Engineer: The target is a histidine kinase from Alphaproteobacteria, possibly just one domain of it: MIDWARIAELQQDIGAEDFAELTALFLEEVEGVLDTLSDTARPEALAEQFHFLKGSALNIGFRRLAELCALAEHVAISGQPCGAPIARLRKAYAESKALFLSSEGRRALAG

The starting binder is a nanobody, numbered sequentially along its chain: QVQLQESGGGLVQAGDSLRLSCTTSGSIRILLSHGWFRQAPGEEREFGASITSDGRTNYADSVKGRFTISRDNAKNTVYLQMNSLKAEDTAVYYCAASLVGGMYSSDEYPYWGQGTQVTVSS

Modelled complex:
């Protein structure tokens, strides 16, 4: 679900204060795109949105979300319906965010 | 929102030089890592060069020694100096940005510009 080692590495690289700011910006931008996803949008537009979400997920260590975004991008490029991929993405994000913000997640990052 | 804007593309002759610029704007208060990618018609987007927030650079073998990536943090601008241009360098050049540096895959860059055309005639 989440690559905690990646997240810890990022925090070490940029510092705790900058990490908190980047995390907040990341979640806001990702949620904005997730809110606008529509299975009736043009395939090219969906593919661009999935590519953004994939890159964002890889950067912050949301591994499951990144995998689903890669699959969704492929579905969009193939011209197949994206309703189910979108639903899976939203669910995976909600689960990853909840885990990231949990006391278990905060404890993993405290070292 | 983070926005990237490329400039400096155009039509040049083989052997010429060209300098591309990528200016970052929006509500971001830290330095990002950047990459330059290029895409010729009918081909996949190809890595050219990258620069980390602390200035470390990497280059694809096809451009090493001819291209130089640099940054001016006061202007929020990243540059690609392209020397000894060849017809095979003809492509749309894209600026990309990410939180994490040193990445070679376009999949790992969430932020992209619109692209600028570089055409090298022989």
């Amino acid at each position: 679900m989440i690559d905690w080692a990646r997240i810890a590495e990022l925090q070490q690289d940029i510092g705790a204060e900058d990490f908190a700011e980047l995390t907040a910006l990341f979640l806001e931008e990702v949620e904005g795109v997730l809110d606008t996803l529509s299975d009736t949008a043009r395939p090219e537009a969906l593919a661009e949105q999935f590519h953004f979400l994939k890159g964002s997920a890889l950067n912050i260590g949301f591994r499951r979300l990144a995998e689903l975004c890669a699959l969704a991008e492929h579905v969009a490029i193939s011209g197949q319906p994206c309703g189910a991929p979108i639903a899976r993405l939203r669910k995976a994000y909600a689960e990853s965010k909840a885990l990231f913000l949990s006391s278990e997640g905060r404890r993993a990052l405290a070292g | 929102q983070v926005q990237l804007q490329e400039s400096g593309g155009g039509l040049v002759q083989a052997g010429d030089s060209l300098r591309l610029s990528c200016t970052t704007s929006g509500s971001i208060r830290i330095l990002l890592s950047h990459g330059w990618f290029r895409q010729a018609p009918g081909e996949e987007r190809e890595f050219g060069a990258s620069i980390t927030s602390d200035g470390r650079t990497n280059y694809a073998d096809s451009v090493k020694g001819r291209f130089t990536i640099s940054r001016d943090n006061a202007k929020n601008t990243v540059y690609l100096q392209m020397n000894s241009l060849k017809a095979e360098d003809t492509a749309v050049y894209y600026c990309a940005a990410s939180l994490v540096g040193g990445m070679y895959s376009s999949d790992e860059y969430p932020y992209w510009g619109q692209g600028t055309q570089v055409t090298v005639s022989s």

Analyst: Every structure and every effect on binding here is computed, not measured.

Engineer: Following S106R/Y109S/P110K, how does the binder compare with its parent, the starting design?

Analyst: It is predicted to bind worse, with no reliable pose. In the parent's CDR3, P110 rests against the target's F52, G55 and S56, while S106 and Y109 only graze the surface. A long, charged lysine may be a poor substitute for that compact ring, though the substitutions aren't tested separately.

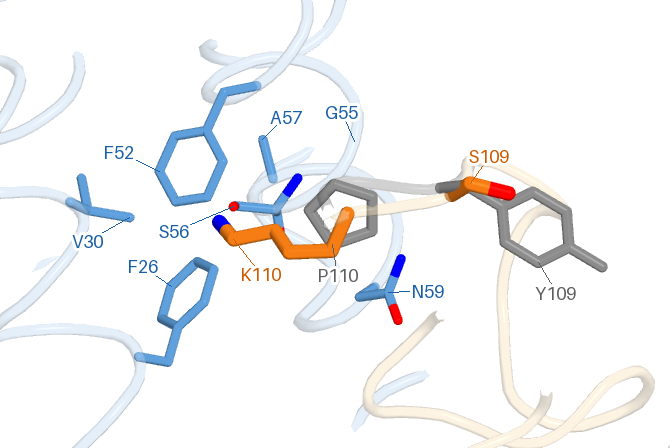
P110K and Y109S overlaid on the parent's pose near target F52, G55 and S56, with old side chains gray, new ones orange and target residues blue. These views use one predicted model apiece and draw its polar contacts as dashes; the text counts only contacts that most of the models share.

Engineer: What would you expect S106N/D107Y to do to binding?

Analyst: Probably weaken it. The parent's D107 packs against target K54 and forms a salt bridge with it, a charge pairing tyrosine cannot supply. That is a plausible cause, since S106 hardly reaches target H51, but the mutant's placement is too uncertain to tell.

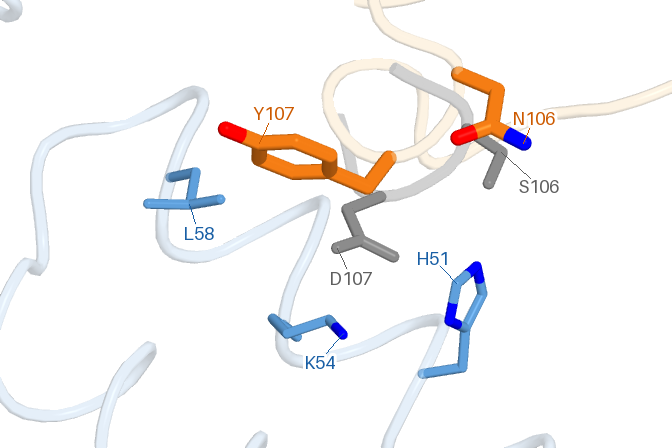
D107Y and S106N beside target H51, K54 and L58.

Engineer: Does I30V/D107Y/Y111H bind less or more avidly than the parent?

Analyst: Less avidly, by prediction, and without a dependable pose. Besides removing the acid facing target K54, it shortens CDR1's I30, which lies against target D18 and L22. It also replaces Y111, which hydrogen-bonds to target E29 and packs against F52. Any of these could matter.

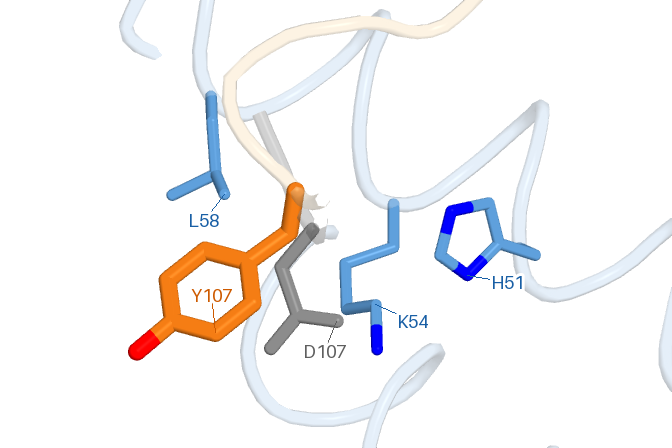
D107Y overlaid on the parent's pose near target H51, K54 and L58.

Engineer: Should I expect L99N/Y109K/Y111K to boost binding?

Analyst: No, expect a decline. In the parent, binder L99 meets target L22 and Y111 meets target F52. Asparagine and lysine would bring polar groups to these greasy partners, which may explain why no clear binding arrangement emerges.

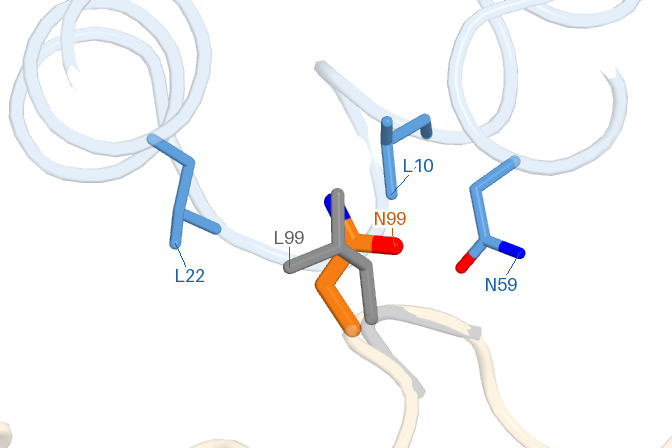
L99N overlaid on the parent's pose near target L10, L22 and N59.

Engineer: Does S98H/E108W/Y111Q make the binder bind better?

Analyst: No, predicted binding drops, and the pose is unresolved. The parent's S98 brushes target N59, and E108 makes a backbone hydrogen bond with that residue. Bulkier side chains might crowd this spot, while glutamine gives up the aromatic ring that binder Y111 lays against target F52.

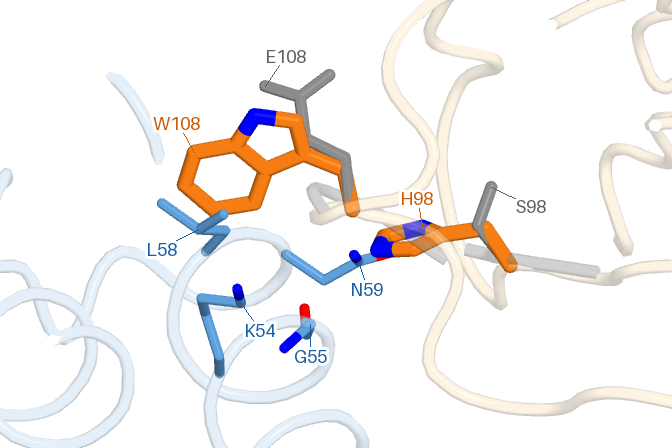
E108W and S98H overlaid on the parent's pose near target K54, G55, L58 and N59.

Engineer: How does I30L/V100N/P110V compare with the parent?

Analyst: It is modelled as a weaker binder that can't be placed reliably. The parent's V100 has a backbone hydrogen bond with target N59, which asparagine could in principle keep. I30L and P110V stay nonpolar but reshape residues touching target L22 and F52, respectively, so shape may matter as well as greasiness.

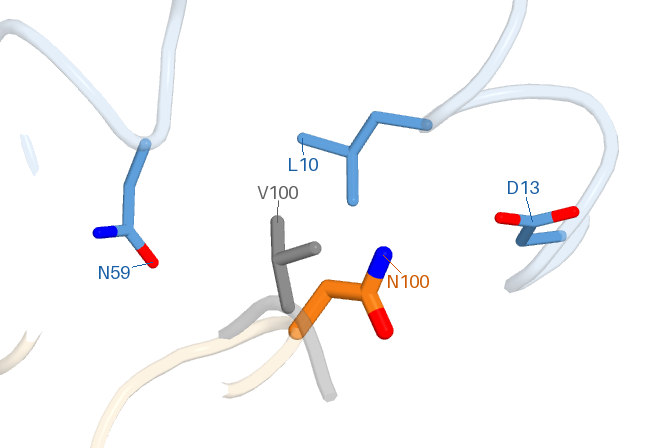
V100N overlaid on the parent's pose near target L10, D13 and N59.

Engineer: What should I28T/S98A/M103L do to the strength of binding?

Analyst: Probably strengthen it greatly, so this mutant becomes the parent. Binder residue 28 gives up its contact with target L22, while A98 and L103 only skim target N59, as their predecessors did. The larger changes are elsewhere: binder I30 moves from target D18 and L22 onto L25 and F26, and binder R29 now packs against L22, which binder L99 leaves. I infer that the loops seat better, but can't credit any one substitution.

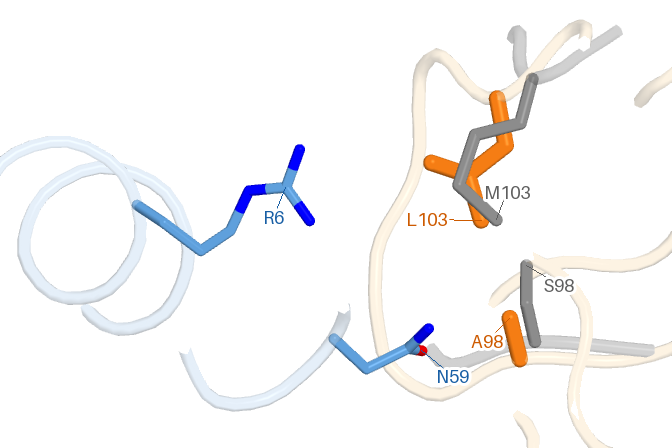
M103L and S98A beside target R6 and N59.

Engineer: Is L99M/V100A/Y104R a less or more avid binder?

Analyst: More avid in the prediction, and it is the new parent. Binder L99 was by now against target L10, F26 and N59. Methionine packs against L10, T23 and F26, keeping the backbone bond to N59. Binder A100 keeps its own N59 bond but sheds valine's packing on target R6 and L10. Position 104 has no lasting contact before or after. A flexible chain beside a small neighbour may fit this nonpolar patch better.

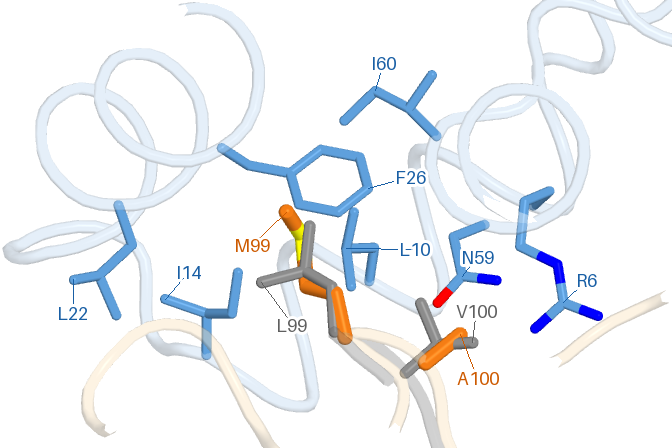
L99M and V100A among target R6, L10, F26 and N59.

Engineer: Is a boost likely from L103K/E108I/Y111R?

Analyst: No, expect a steep decline, with no trustworthy pose. The parent's L103 is peripheral, but E108 has its backbone bond with target N59 and Y111 packs against target F52. Losing that ring may hurt, as may making the loop more positive near target R6 and K54.

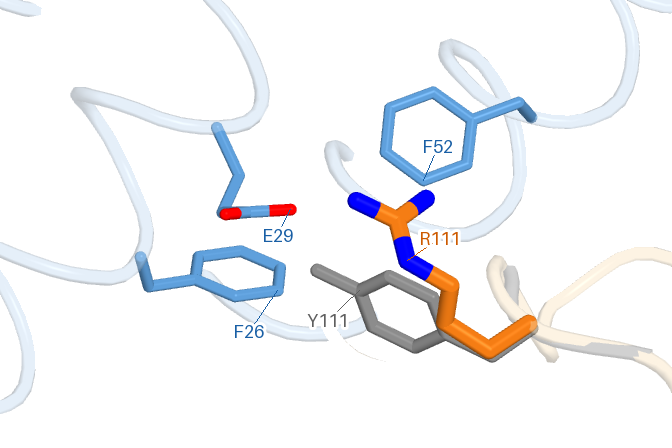
Y111R overlaid on the parent's pose near target F26, E29 and F52.

Engineer: Does S27I/D107I/Y111H improve binding?

Analyst: No, computed binding falls sharply, and the binder has no settled position. The parent's S27 only grazes target E29, so the likelier causes lie in CDR3. Isoleucine cannot make a salt bridge with target K54, and histidine offers target F52 a smaller, more polar ring.

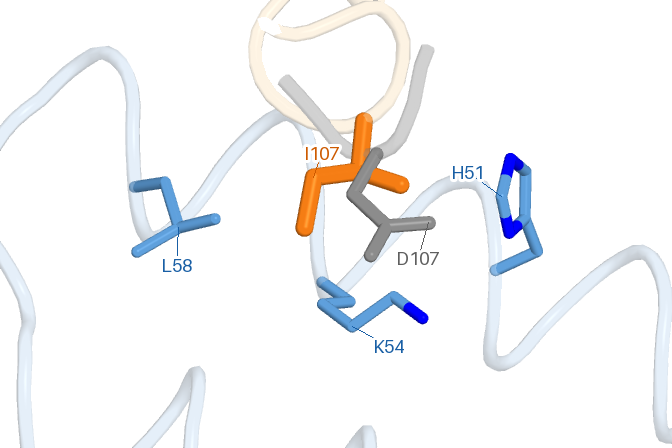
D107I beside target H51, K54 and L58.

Engineer: Following R56K/D107Y/P110L, where does the binder stand?

Analyst: Far below the parent in predicted binding, and its pose is uncertain. R56, in the parent's CDR2, forms a salt bridge with target D13, and lysine at least keeps the charge. The other substitutions remove the acid opposite target K54 and the proline against target F52, G55 and S56, so I suspect those more.

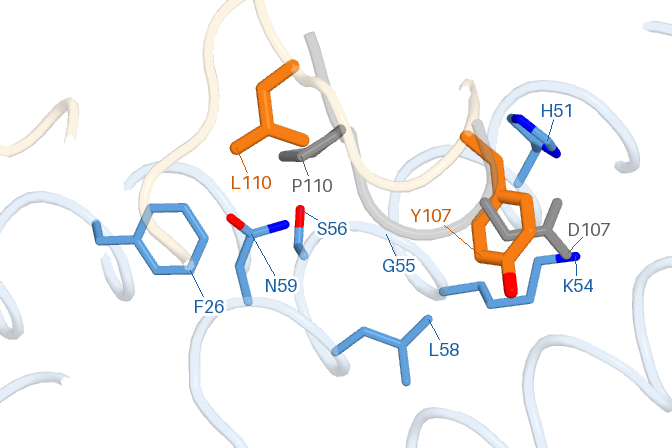
P110L and D107Y near target F52, K54, G55 and S56.

Engineer: What would you expect from S27T/R56K?

Analyst: Probably stronger binding, and it takes over as parent. Binder T27 packs against target L25, plausibly through its added methyl group. Binder K56 makes no stable contact, so the bridge to target D13 appears dispensable. Backbone hydrogen bonds appear from the binder's framework Q1 and V2 to target E29, and from binder S106 to target H51, although binder A100 loses its bond to target N59.

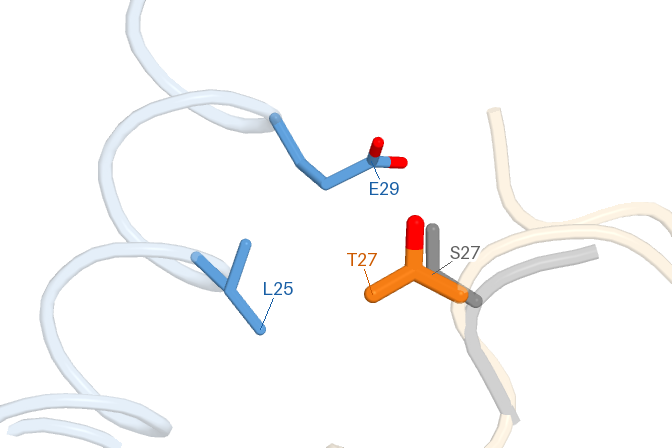
S27T beside target L25 and E29.

Engineer: Does T27I/R29F/I30V bind less or more avidly?

Analyst: Much less avidly, the prediction says. These CDR1 positions all lose steady contact: T27 had met target L25, I30 had met L25 and F26, and R29 had packed against L22 while pairing with E21. Phenylalanine cannot replace that salt bridge. Binder L31 and M99 pick up target L22, but apparently don't compensate.

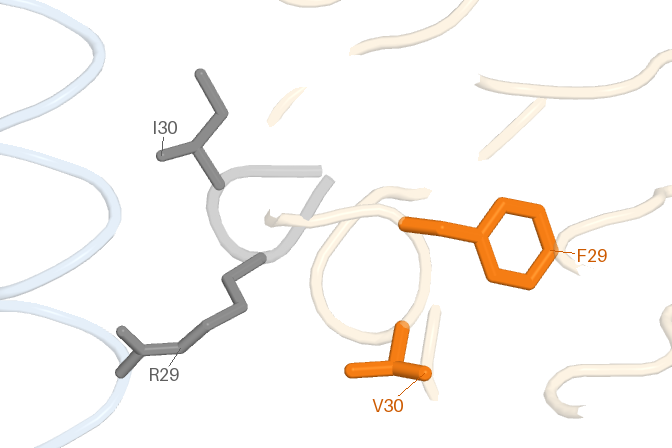
I30V and R29F, with the parent overlaid on the mutant's pose and no target residue near enough to draw.

Engineer: Should I expect R29K/E108K to boost binding?

Analyst: No, expect a large decline. Local contacts don't explain it: binder K29 keeps the bridge to target E21 and the packing on L22, adding L25, and binder K108 keeps the backbone bond with target N59. Elsewhere, binder V2 and S106 lose their hydrogen bonds and T27 leaves target L25, though other contacts form. The charge reversal at 108 might unsettle the fit.

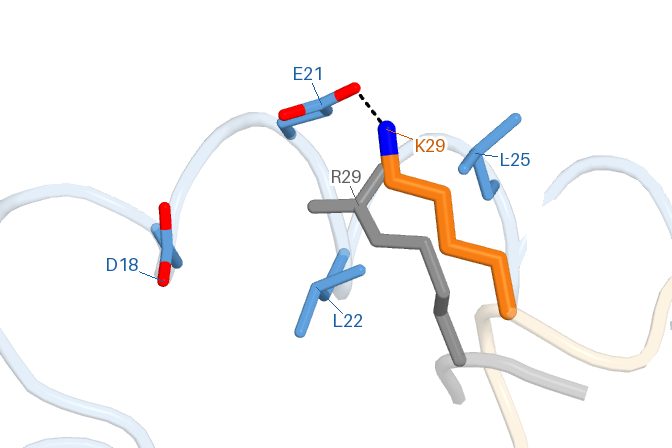
R29K among target D18, E21, L22 and L25.

Engineer: Does M99Y/L103M/P110R make it bind better?

Analyst: No, it is predicted to bind far worse, with no credible pose. The parent's M99 fits against target L10, F26 and N59, and P110 covers target F52, G55, S56 and N59. A rigid aromatic and a long cation may be too bulky for those sites. Binder L103 has little contact to lose.

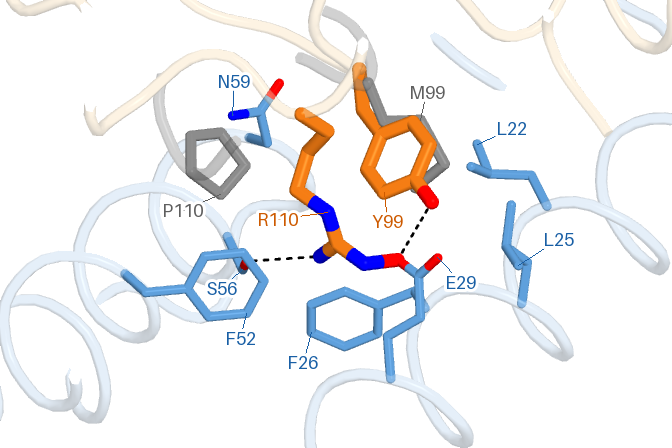
M99Y and P110R near target F26, F52, S56 and N59.

Engineer: How does T27S/M99F/A100V compare with the parent?

Analyst: Its modelled binding is much weaker. Binder S27 still touches target L25, and V100 gains packing on target L10 and N59, plus a backbone bond. But binder F99 lies against target L22 and L25 instead of L10 and F26, and binder Q1 and V2 let go of target E29. The ring may not fit where methionine did.

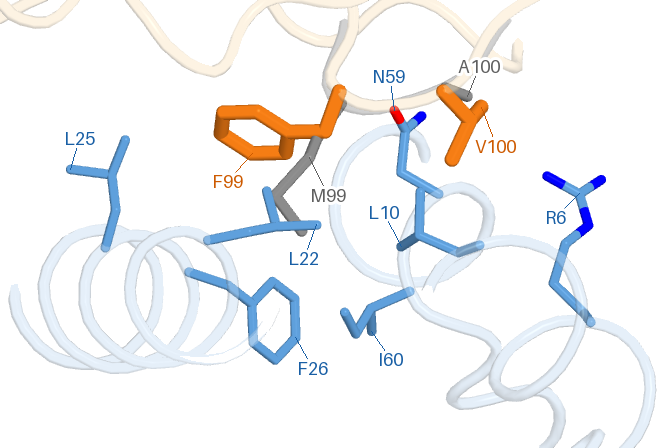
M99F and A100V among target L10, L22, L25, F26 and N59.

Engineer: What should A98S/S106P/P110A do to binding?

Analyst: Probably weaken it considerably. Binder S98 gains a hydrogen bond to target N59, but A110 retains only target F52 from proline's broad footprint. Binder P106, which has no backbone NH to donate, loses the bond to target H51. Those losses plausibly outweigh the gain.

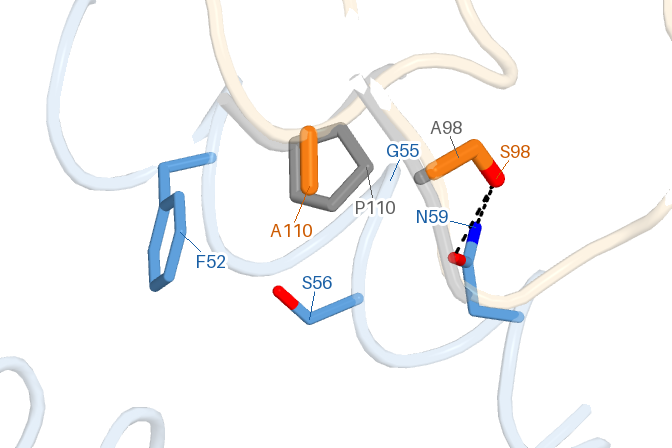
P110A and A98S beside target F52, G55, S56 and N59.

Engineer: Is I30L/A100V less or more avid than the parent?

Analyst: Far less avid, as computed. Binder L30 packs against target E21, L22 and L25, losing isoleucine's contact with F26. Binder V100 presses on target R6, L10 and N59, where alanine was barely in reach. Meanwhile binder Q1 and V2 leave target E29, and T27 leaves target L25. The added packing may come at the cost of the overall seating.

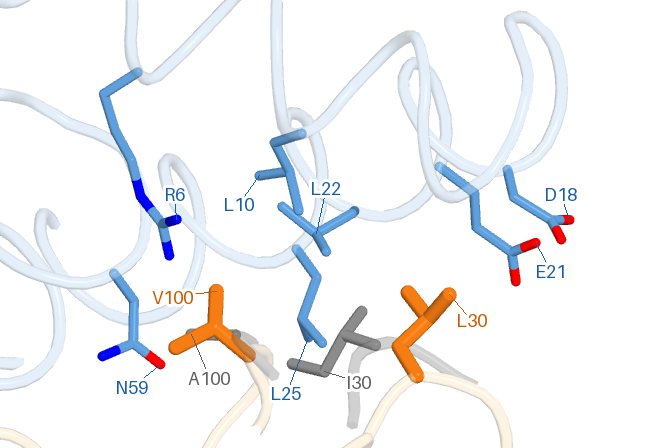
I30L and A100V near target R6, L10, E21, L22, L25 and N59.

Engineer: Which design comes out best, and what does this target want?

Analyst: The best carries S27T/I28T/R56K/S98A/L99M/V100A/M103L/Y104R, with a confidently modelled interface and far better predicted binding than the start: QVQLQESGGGLVQAGDSLRLSCTTSGTTRILLSHGWFRQAPGEEREFGASITSDGKTNYADSVKGRFTISRDNAKNTVYLQMNSLKAEDTAVYYCAAAMAGGLRSSDEYPYWGQGTQVTVSS

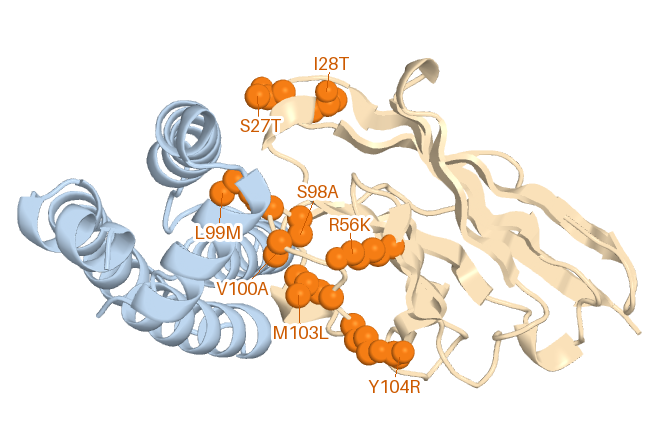
The final complex, with the target pale blue, the binder pale orange and side chains that differ from the start as orange spheres.

The predictions favor closely fitted nonpolar side chains on this helical surface, supported by salt bridges and backbone hydrogen bonds. In CDR1, that means T27 against target L25, I30 against L25 and F26, L32 against I14, and R29 paired with E21. In CDR3, it means a flexible M99 against target L10 and F26, small alanines at 98 and 100, an acidic D107 facing target K54, and the rings of P110 and Y111 against target F52. Backbone bonds tie binder M99 and E108 to target N59, S106 to H51, and Q1 and V2 to E29.

They disfavor aromatics at binder position 99, losing the acids at 107 and 108, and replacing I30, P110 or Y111, even with similar residues. Because substitutions always come in combinations, each preference is an inference, and an added contact helps little if the rest of the binder shifts out of place.